# Designing a Minibinder Against a Head-to-Tail Stopper

The target is a head-to-tail stopper protein from Bacillota; the sequence shown may be one domain of it.

Target sequence: MLTNASCTLYLAEKDRYRRLTAEAVHWEDTRGANVNKTGSTAVDSTTVYIPFSSLPSTALSEKVSGRDFIIRGIVEDDPETVPIRDIVAGHEAFTVTSVKKCDYGSPWMQHWEVGAK

Starting binder design, 68 residues: DENEDKKVMKIFKLVIEFPKDKNYGDEDKFKEVIKIIESAMKEVSSPKAYEHLQELKEELKYQYEKNQ

This is the structural model for those sequences.
């Protein structure tokens, strides 16, 4: 799989967050349906393809809580010592809206497909 | 080469969607996607892009043949 970025996930677990990193992913930004010529450049959503070599097939859940975040790049902030609100405010964080486990095909094709906005 | 990377990823999406759309019984669709991949292989100049496309073509052939 072609990769172009790294990423960091902050996964909600009751009253805490767990930080995961993936070194090699494919990060694809999607502009909103109402993109115009007046200079609206904000990224509306993203799809991140994460090979199982970067995050194993057991790392994520397909049950989406709406409280998880994904950030392009490696973010070192530890959610045990930095409140998640401060981490999100300090970065361009996307709220995870879907997680699909694509565990079909040959092992080298297998990946997570993470949708976020 | 950003344009060639976009071509590779477009083909990657076609290959991962092929089984989701239950195309294994559709030889015409299989041949169509193979032709798209082969056309892209002729257009790219990067050896890395060519290798990725070749891998995707072989994966699609393998999965199609396996499910006959």
């Amino acid at each position: 799989m072609l990769t172009n970025a790294s990423c960091t996930l902050y996964l909600a677990e009751k009253d805490r967050y767990r930080r995961l990193t993936a070194e090699a992913v494919h990060w694809e930004d999607t502009r909103g349906a109402n993109v115009n010529k007046t200079g609206s450049t904000a990224v509306d959503s993203t799809t991140v393809y994460i090979p199982f070599s970067s995050l194993p097939s057991t790392a994520l859940s397909e049950k989406v809580s709406g409280r998880d975040f994904i950030i392009r790049g490696i973010v070192e902030d530890d959610p045990e010592t930095v409140p998640i609100r401060d981490i999100v405010a300090g970065h361009e964080a996307f709220t995870v809206t879907s997680v699909k486990k694509c565990d079909y095909g040959s092992p080298w094709m297998q990946h997570w497909e993470v949708g976020a906005k | 080469d950003e344009n060639e990377d976009k071509k590779v990823m477009k083909i990657f999406k076609l290959v991962i969607e092929f089984p989701k759309d239950k195309n294994y019984g559709d030889e015409d669709k299989f041949k169509e996607v193979i032709k798209i991949i082969e056309s892209a292989m002729k257009e790219v100049s990067s050896p890395k892009a060519y290798e990725h496309l070749q891998e995707l073509k072989e994966e699609l052939k393998y999965q199609y043949e396996k499910n006959q």

Every structure and every binding outcome below was computed, not measured in a laboratory.

## 1. M to I at position 9, with E to D at position 59

Following M to I at position 9 and E to D at position 59, predicted binding to the target was sharply reduced, and the starting design remained the working design. M9, on the binder's helix 1, had rested against the target's L2 and H26. E59, on helix 3, had hydrogen-bonded to S106, including its backbone, and lain against W108 and M109. The model gave no reliable placement for the double variant, so its new contacts cannot be read. Aspartate is shorter than glutamate and may not have reached as far, but the two edits cannot be separated.

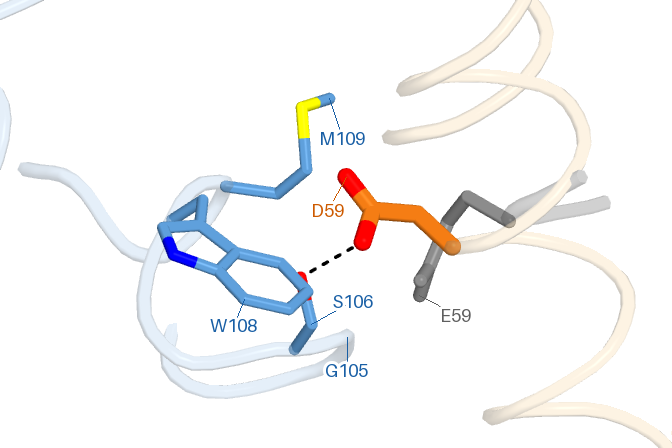
E to D at position 59, with the old side chain in gray, the new one in orange and the target's G105, S106, W108 and M109 in blue. Only one of the repeated predictions is pictured each time, with dashes for its possible hydrogen bonds; only those that persist from model to model count as bonds in the text.

## 2. D to E at position 5

The short version for D to E at position 5: likely worse binding. The edit was not kept. D5 sits near the start of the binder's helix 1, where it touched the target's L2. E5 touched L2 as well and carried the same negative charge on a slightly longer side chain. The listed contacts do not explain the loss; the extra length is the only obvious difference.

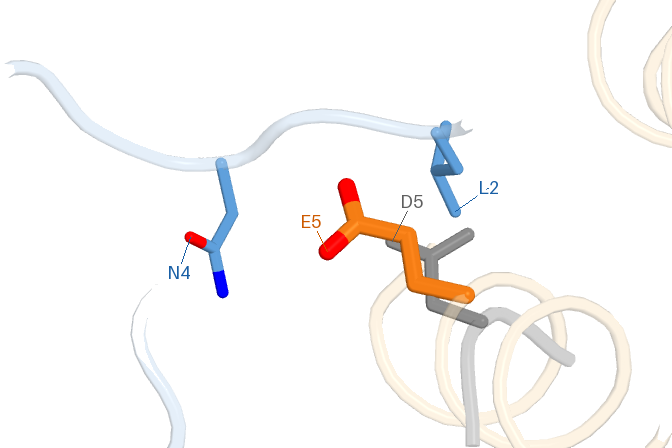
D to E at position 5, shown with the target's L2 and N4.

## 3. V to F at position 8, with Q to D at position 63

With V to F at position 8 and Q to D at position 63, the binder was expected to bind the target far worse, so the working design stood. V8, on helix 1, had lain against the target's L2, while Q63, on helix 3, had made only marginal contact with G105 and S106. Again the model offered no trustworthy pose. Phenylalanine is much bulkier than valine and may not have fitted beside L2, though the pairing leaves the cause open.

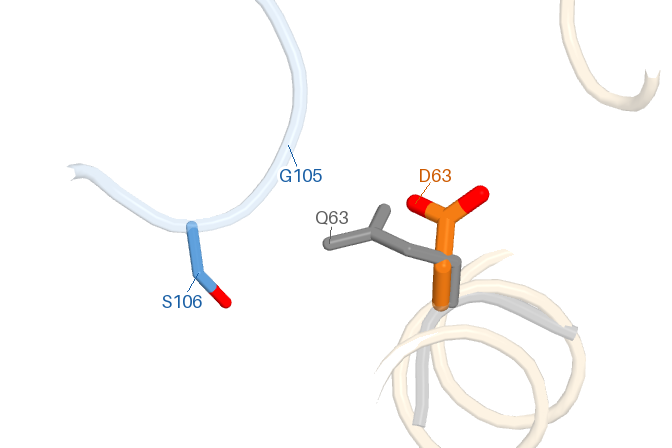
Q to D at position 63, with the variant laid onto the earlier design's pose beside the target's G105 and S106.

## 4. K to R at position 13, with K to Q at position 20

For the variant with K to R at position 13 and K to Q at position 20, predicted affinity relative to the working design stayed level. Neither edit was carried forward. On helix 1, K13 had formed a salt bridge with the target's E28 and rested on Y49; R13 kept the salt bridge and hydrogen-bonded to Y49. Q20 still lay against Y104, as K20 had, and added a hydrogen bond to it. Arginine preserves lysine's positive charge, which probably helped position 13 tolerate the swap.

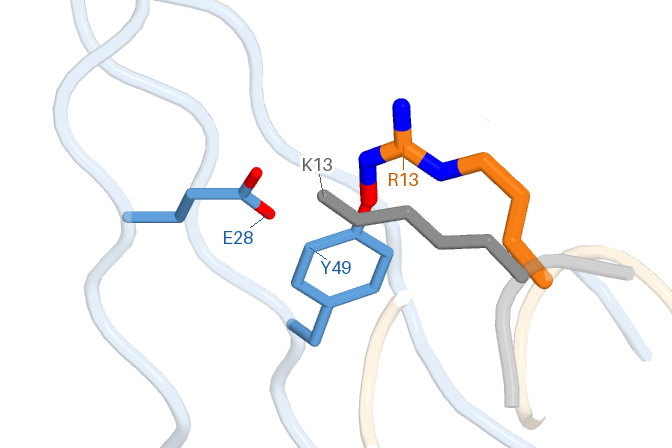
K to R at position 13, shown with the target's E28 and Y49.

## 5. V to L at position 15, with E to Q at position 59

V to L at position 15 and E to Q at position 59, when placed together in the working design, were predicted to shift binding unfavorably, and both were dropped. V15, on helix 1, had sat against the target's M109; L15 made only slight contact there. On helix 3, Q59 kept a hydrogen bond to S106 and its contact with W108, but lost the bond to the S106 backbone and the contact with M109. Glutamine lacks glutamate's charge, which may have weakened its hydrogen bonding. The shares of the two edits remain unknown.

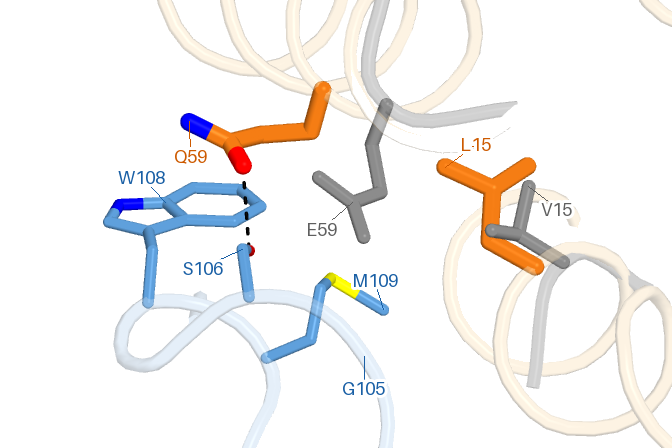
E to Q at position 59 and V to L at position 15, shown with the target's G105, S106, W108 and M109.

## 6. H to F at position 52

Following H to F at position 52, predicted binding to the target was enhanced, and this variant became the working design. H52, on helix 3, had touched only the target's L2. F52 reached M1, L2 and W108. Phenylalanine is more hydrophobic than histidine, which plausibly suits this greasy, partly aromatic patch. Elsewhere, the binder's K6 gained contact with E28 and a hydrogen bond to the backbone of D29, while K13 lost its salt bridge with E28.

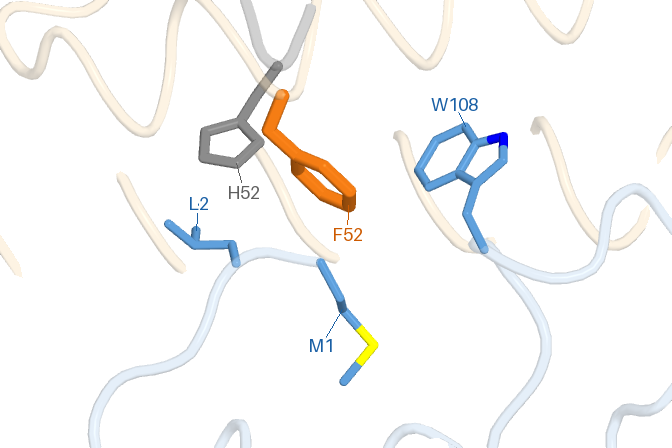
H to F at position 52, shown with the target's M1, L2 and W108.

## 7. D to I at position 5

The short version for D to I at position 5: likely worse binding. The working design was unchanged. D5 now touched both L2 and H26 of the target; I5 kept L2 and lost H26. Nearby, K6 lost its contacts with E28 and D29, although K13 regained a salt bridge with E28. Isoleucine brings no charge or polar group to this spot, a likely handicap. Since glutamate had also looked worse here, charge alone does not seem to be enough.

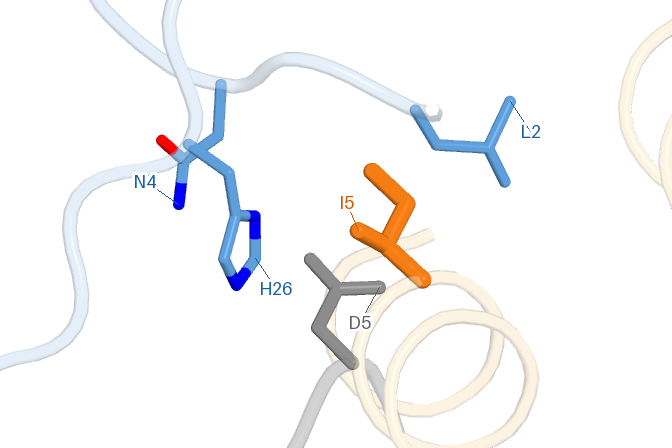
D to I at position 5, shown with the target's L2, N4 and H26.

## 8. M to I at position 9, with E to Q at position 55

If M to I at position 9 and E to Q at position 55 were made together, the binder was expected to bind the target far worse. The pair was set aside. M9 had spanned the target's L2, H26 and Y49, whereas I9 kept only H26. Q55, on helix 3, still rested against W108, as E55 had. Isoleucine is shorter than methionine, which may be why it covered less of the target. K6 also lost its contacts with E28 and D29.

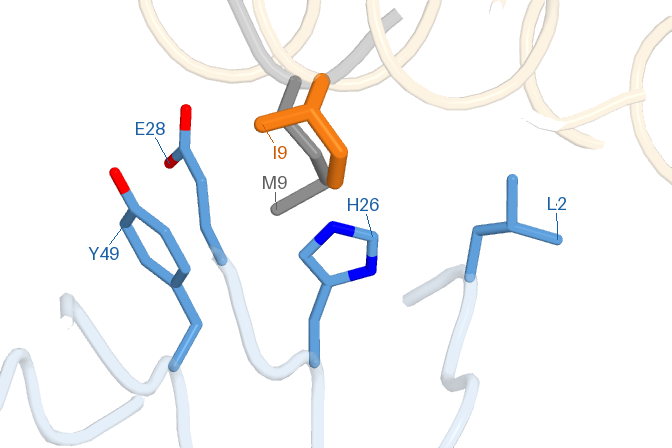
M to I at position 9, shown with the target's L2, H26, E28 and Y49.

## 9. I to Y at position 16

For the variant with I to Y at position 16, predicted affinity relative to the working design rose, and the edit was carried forward. I16, on helix 1, had lain against the target's Y104 and H111. Y16 touched those two plus C102 and M109, and hydrogen-bonded to the backbone of D103 and Y104. A large aromatic ring with a polar hydroxyl can combine broad contact with hydrogen bonding, a reasonable explanation for the gain. Some contacts on helix 3 were lost in exchange, including those of F52 and L56 with W108.

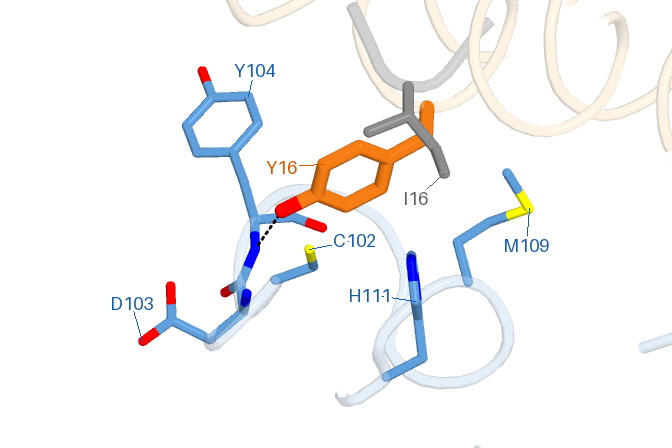
I to Y at position 16, shown with the target's C102, D103, Y104, M109 and H111.

## 10. K to E at position 20

K to E at position 20, when placed in the working design, was predicted to shift binding unfavorably, and K20 was retained. Both K20 and E20, on helix 1, lay against the target's Y104, so the direct contact does not explain the result. The edit reversed the charge, but no listed contact shows why that should matter. Around it, D5 lost H26, P19 lost Y104 and L56 lost M109.

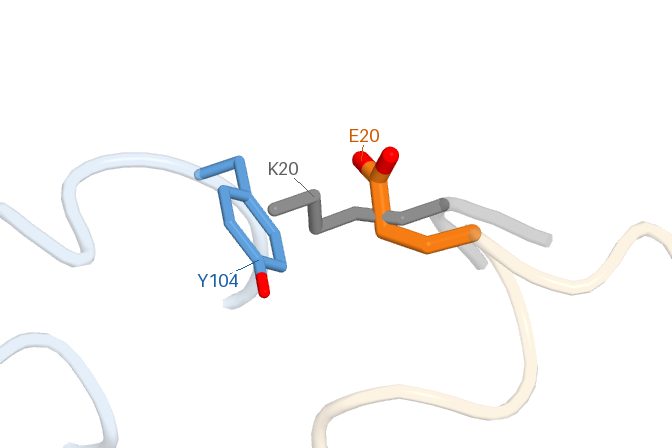
K to E at position 20, shown with the target's Y104.

## 11. K to F at position 13

Following K to F at position 13, predicted binding to the target was reduced, and the working design stayed as it was. By this stage K13 rested on the target's Y49 and formed a salt bridge with E113. F13 kept the Y49 contact but, being uncharged, could not form the salt bridge. That loss is the likeliest reason for the decline, though D5 and L56 also gave up contacts elsewhere.

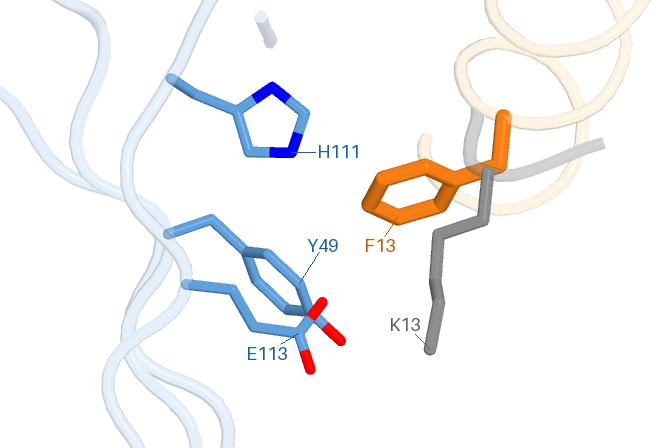
K to F at position 13, shown with the target's Y49, H111 and E113.

## 12. E to K at position 55

The short version for E to K at position 55: likely no change. The edit was not adopted. On helix 3, both E55 and K55 lay against the target's W108. The charge was reversed without a predicted cost, which suggests that this contact depends little on the sign of the charge.

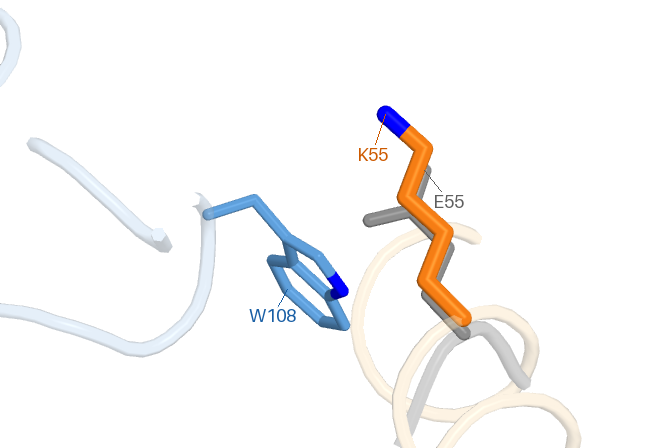
E to K at position 55, shown with the target's W108.

## 13. E to F at position 59

With E to F at position 59, the binder was expected to bind the target about equally well, and E59 was kept. E59 had hydrogen-bonded to the target's S106 and W108 and lain against W108 and M109. F59 gave up the hydrogen bonds but rested against all three residues. Hydrophobic and aromatic contact may have made up for the lost polar bonds.

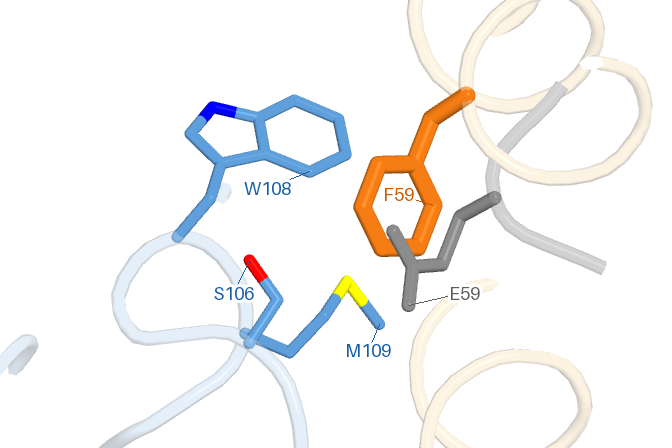
E to F at position 59, shown with the target's S106, W108 and M109.

## 14. P to L at position 19, with E to A at position 59

For the variant with P to L at position 19 and E to A at position 59, predicted affinity relative to the working design fell, and neither edit was kept. P19, near the end of helix 1, had touched the target's Y104; L19 touched Y104 and M109, and its backbone hydrogen-bonded to Y104. A59 retained only the W108 contact. Alanine is small and cannot hydrogen-bond through its side chain, so it may have been the weaker partner, but the pair does not prove it.

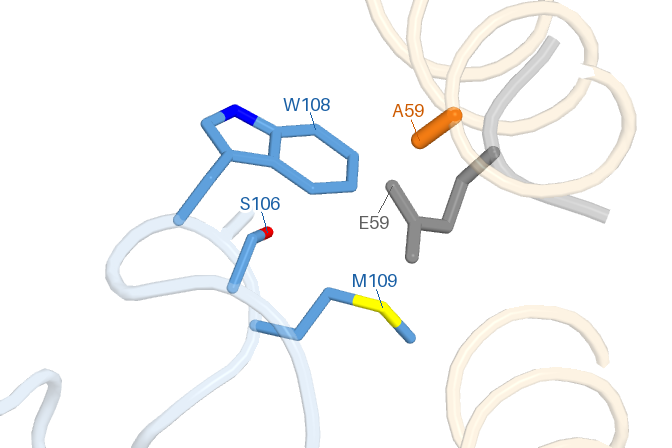
E to A at position 59, shown with the target's S106, W108 and M109.

## 15. K to Y at position 20, with F to W at position 52

K to Y at position 20 and F to W at position 52, when placed together in the working design, were predicted to shift binding strongly against the binder. The working design was retained. Y20 had no lasting contact with the target, whereas K20 had rested on Y104. W52 kept F52's contacts with M1 and L2 and added W108. Tryptophan is larger than phenylalanine and may have crowded the site, but the pair leaves this unresolved.

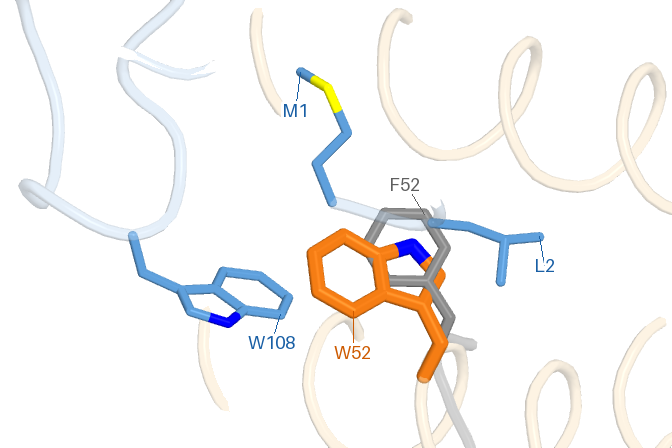
F to W at position 52, shown with the target's M1, L2 and W108.

## 16. V to I at position 8, with K to R at position 20

Following V to I at position 8 and K to R at position 20, predicted binding to the target was reduced, and both edits were dropped. I8 still touched the target's L2, and R20 still touched Y104. R20 also sat near the target's K100, which has the same charge, but lysine is positive too, so repulsion is not a clear explanation. The contacts leave the result largely unexplained.

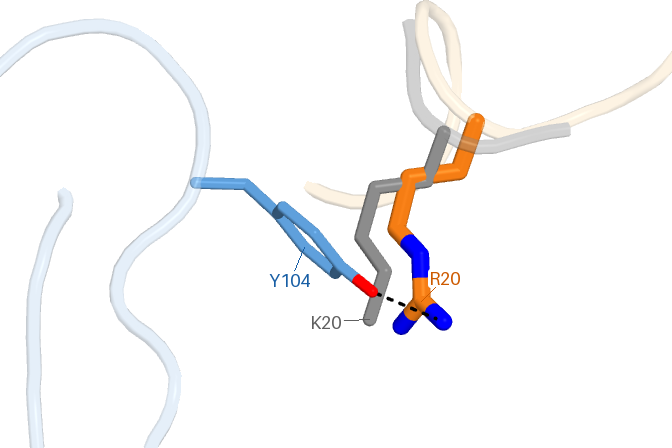
K to R at position 20, shown with the target's Y104.

## 17. K to S at position 48

The short version for K to S at position 48: likely no change. K48 stayed in the working design. At the start of helix 3, K48 had lain against the target's L2 and hydrogen-bonded to the backbone of T3. The much shorter S48 lost that bond and made only faint contact with L2. The lysine's contacts therefore seem to have contributed little, or the new contact between F52 and W108 may have compensated.

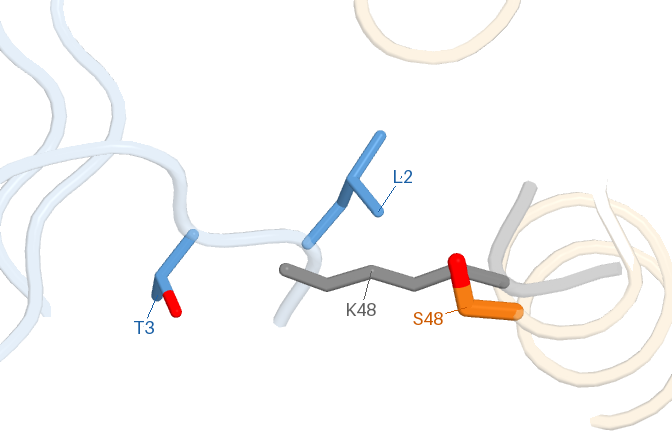
K to S at position 48, shown with the target's L2 and T3.

## 18. P to I at position 19, with D to A at position 28

If P to I at position 19 and D to A at position 28 were made together, the binder was expected to bind the target better, and both edits were carried forward. P19 had touched the target's Y104; I19 touched Y104 and M109. Position 28, on helix 2, had no steady contact with the target before or after. Isoleucine's added hydrophobic contact is a plausible source of the gain, but D to A was not tested alone and may have contributed.

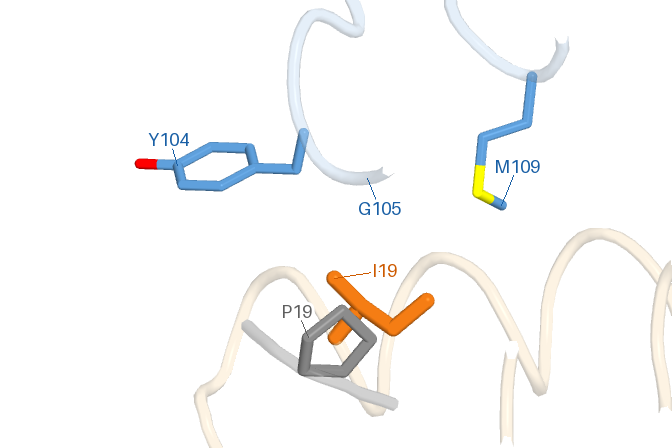
P to I at position 19, shown with the target's Y104, G105 and M109.

## The final design

The overall best was the design from trial 18, carrying F52, Y16, I19 and A28. It was predicted to bind far better than the starting design.

Final binder sequence: DENEDKKVMKIFKLVYEFIKDKNYGDEAKFKEVIKIIESAMKEVSSPKAYEFLQELKEELKYQYEKNQ

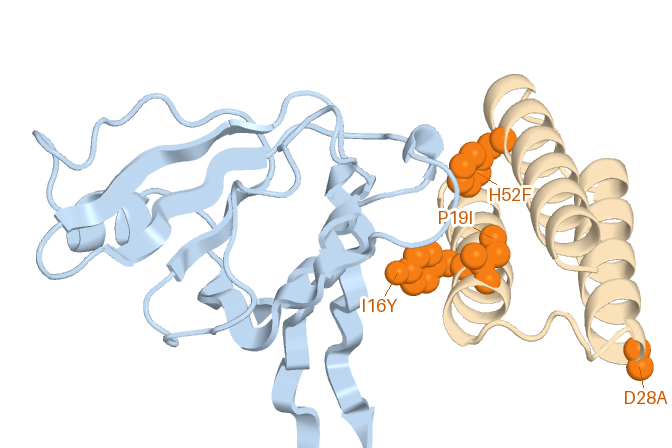
The whole final complex, with the target in pale blue, the binder in pale orange and the side chains that differ from the start as orange spheres.

## What this target wants from a binder

The predictions favor a binder whose helices 1 and 3 share the work. On helix 3, position 52 favored phenylalanine over histidine against the target's M1, L2 and W108; tryptophan fared badly there, but only alongside another edit. On helix 1, position 16 favored tyrosine, which combined broad contact with hydrogen bonds to the target's backbone around D103. Isoleucine at position 19 is promising against Y104 and M109, with the doubt that it arrived together with an edit at position 28.

Position 13 favored a positive charge near the target's acidic E28 and E113: phenylalanine looked worse, while arginine held level in a paired test. Position 5 favored aspartate over both glutamate and isoleucine. Methionine at position 9 and valine at position 8 are best left alone, although their replacements were tried only in pairs.

Position 59 accepted either glutamate or phenylalanine near S106, W108 and M109. Aspartate, glutamine and alanine appeared only in losing pairs, so they are doubtful rather than excluded. At position 20, glutamate is best avoided; arginine and tyrosine also lost, but in pairs, while glutamine held level in one. Positions 48 and 55 looked tolerant, so they offer room for changes made for other reasons.

The broader lesson is to match hydrophobic and aromatic side chains to the target's greasy patches, keep the positive charge near its acids, and avoid judging an edit by the number of contacts alone.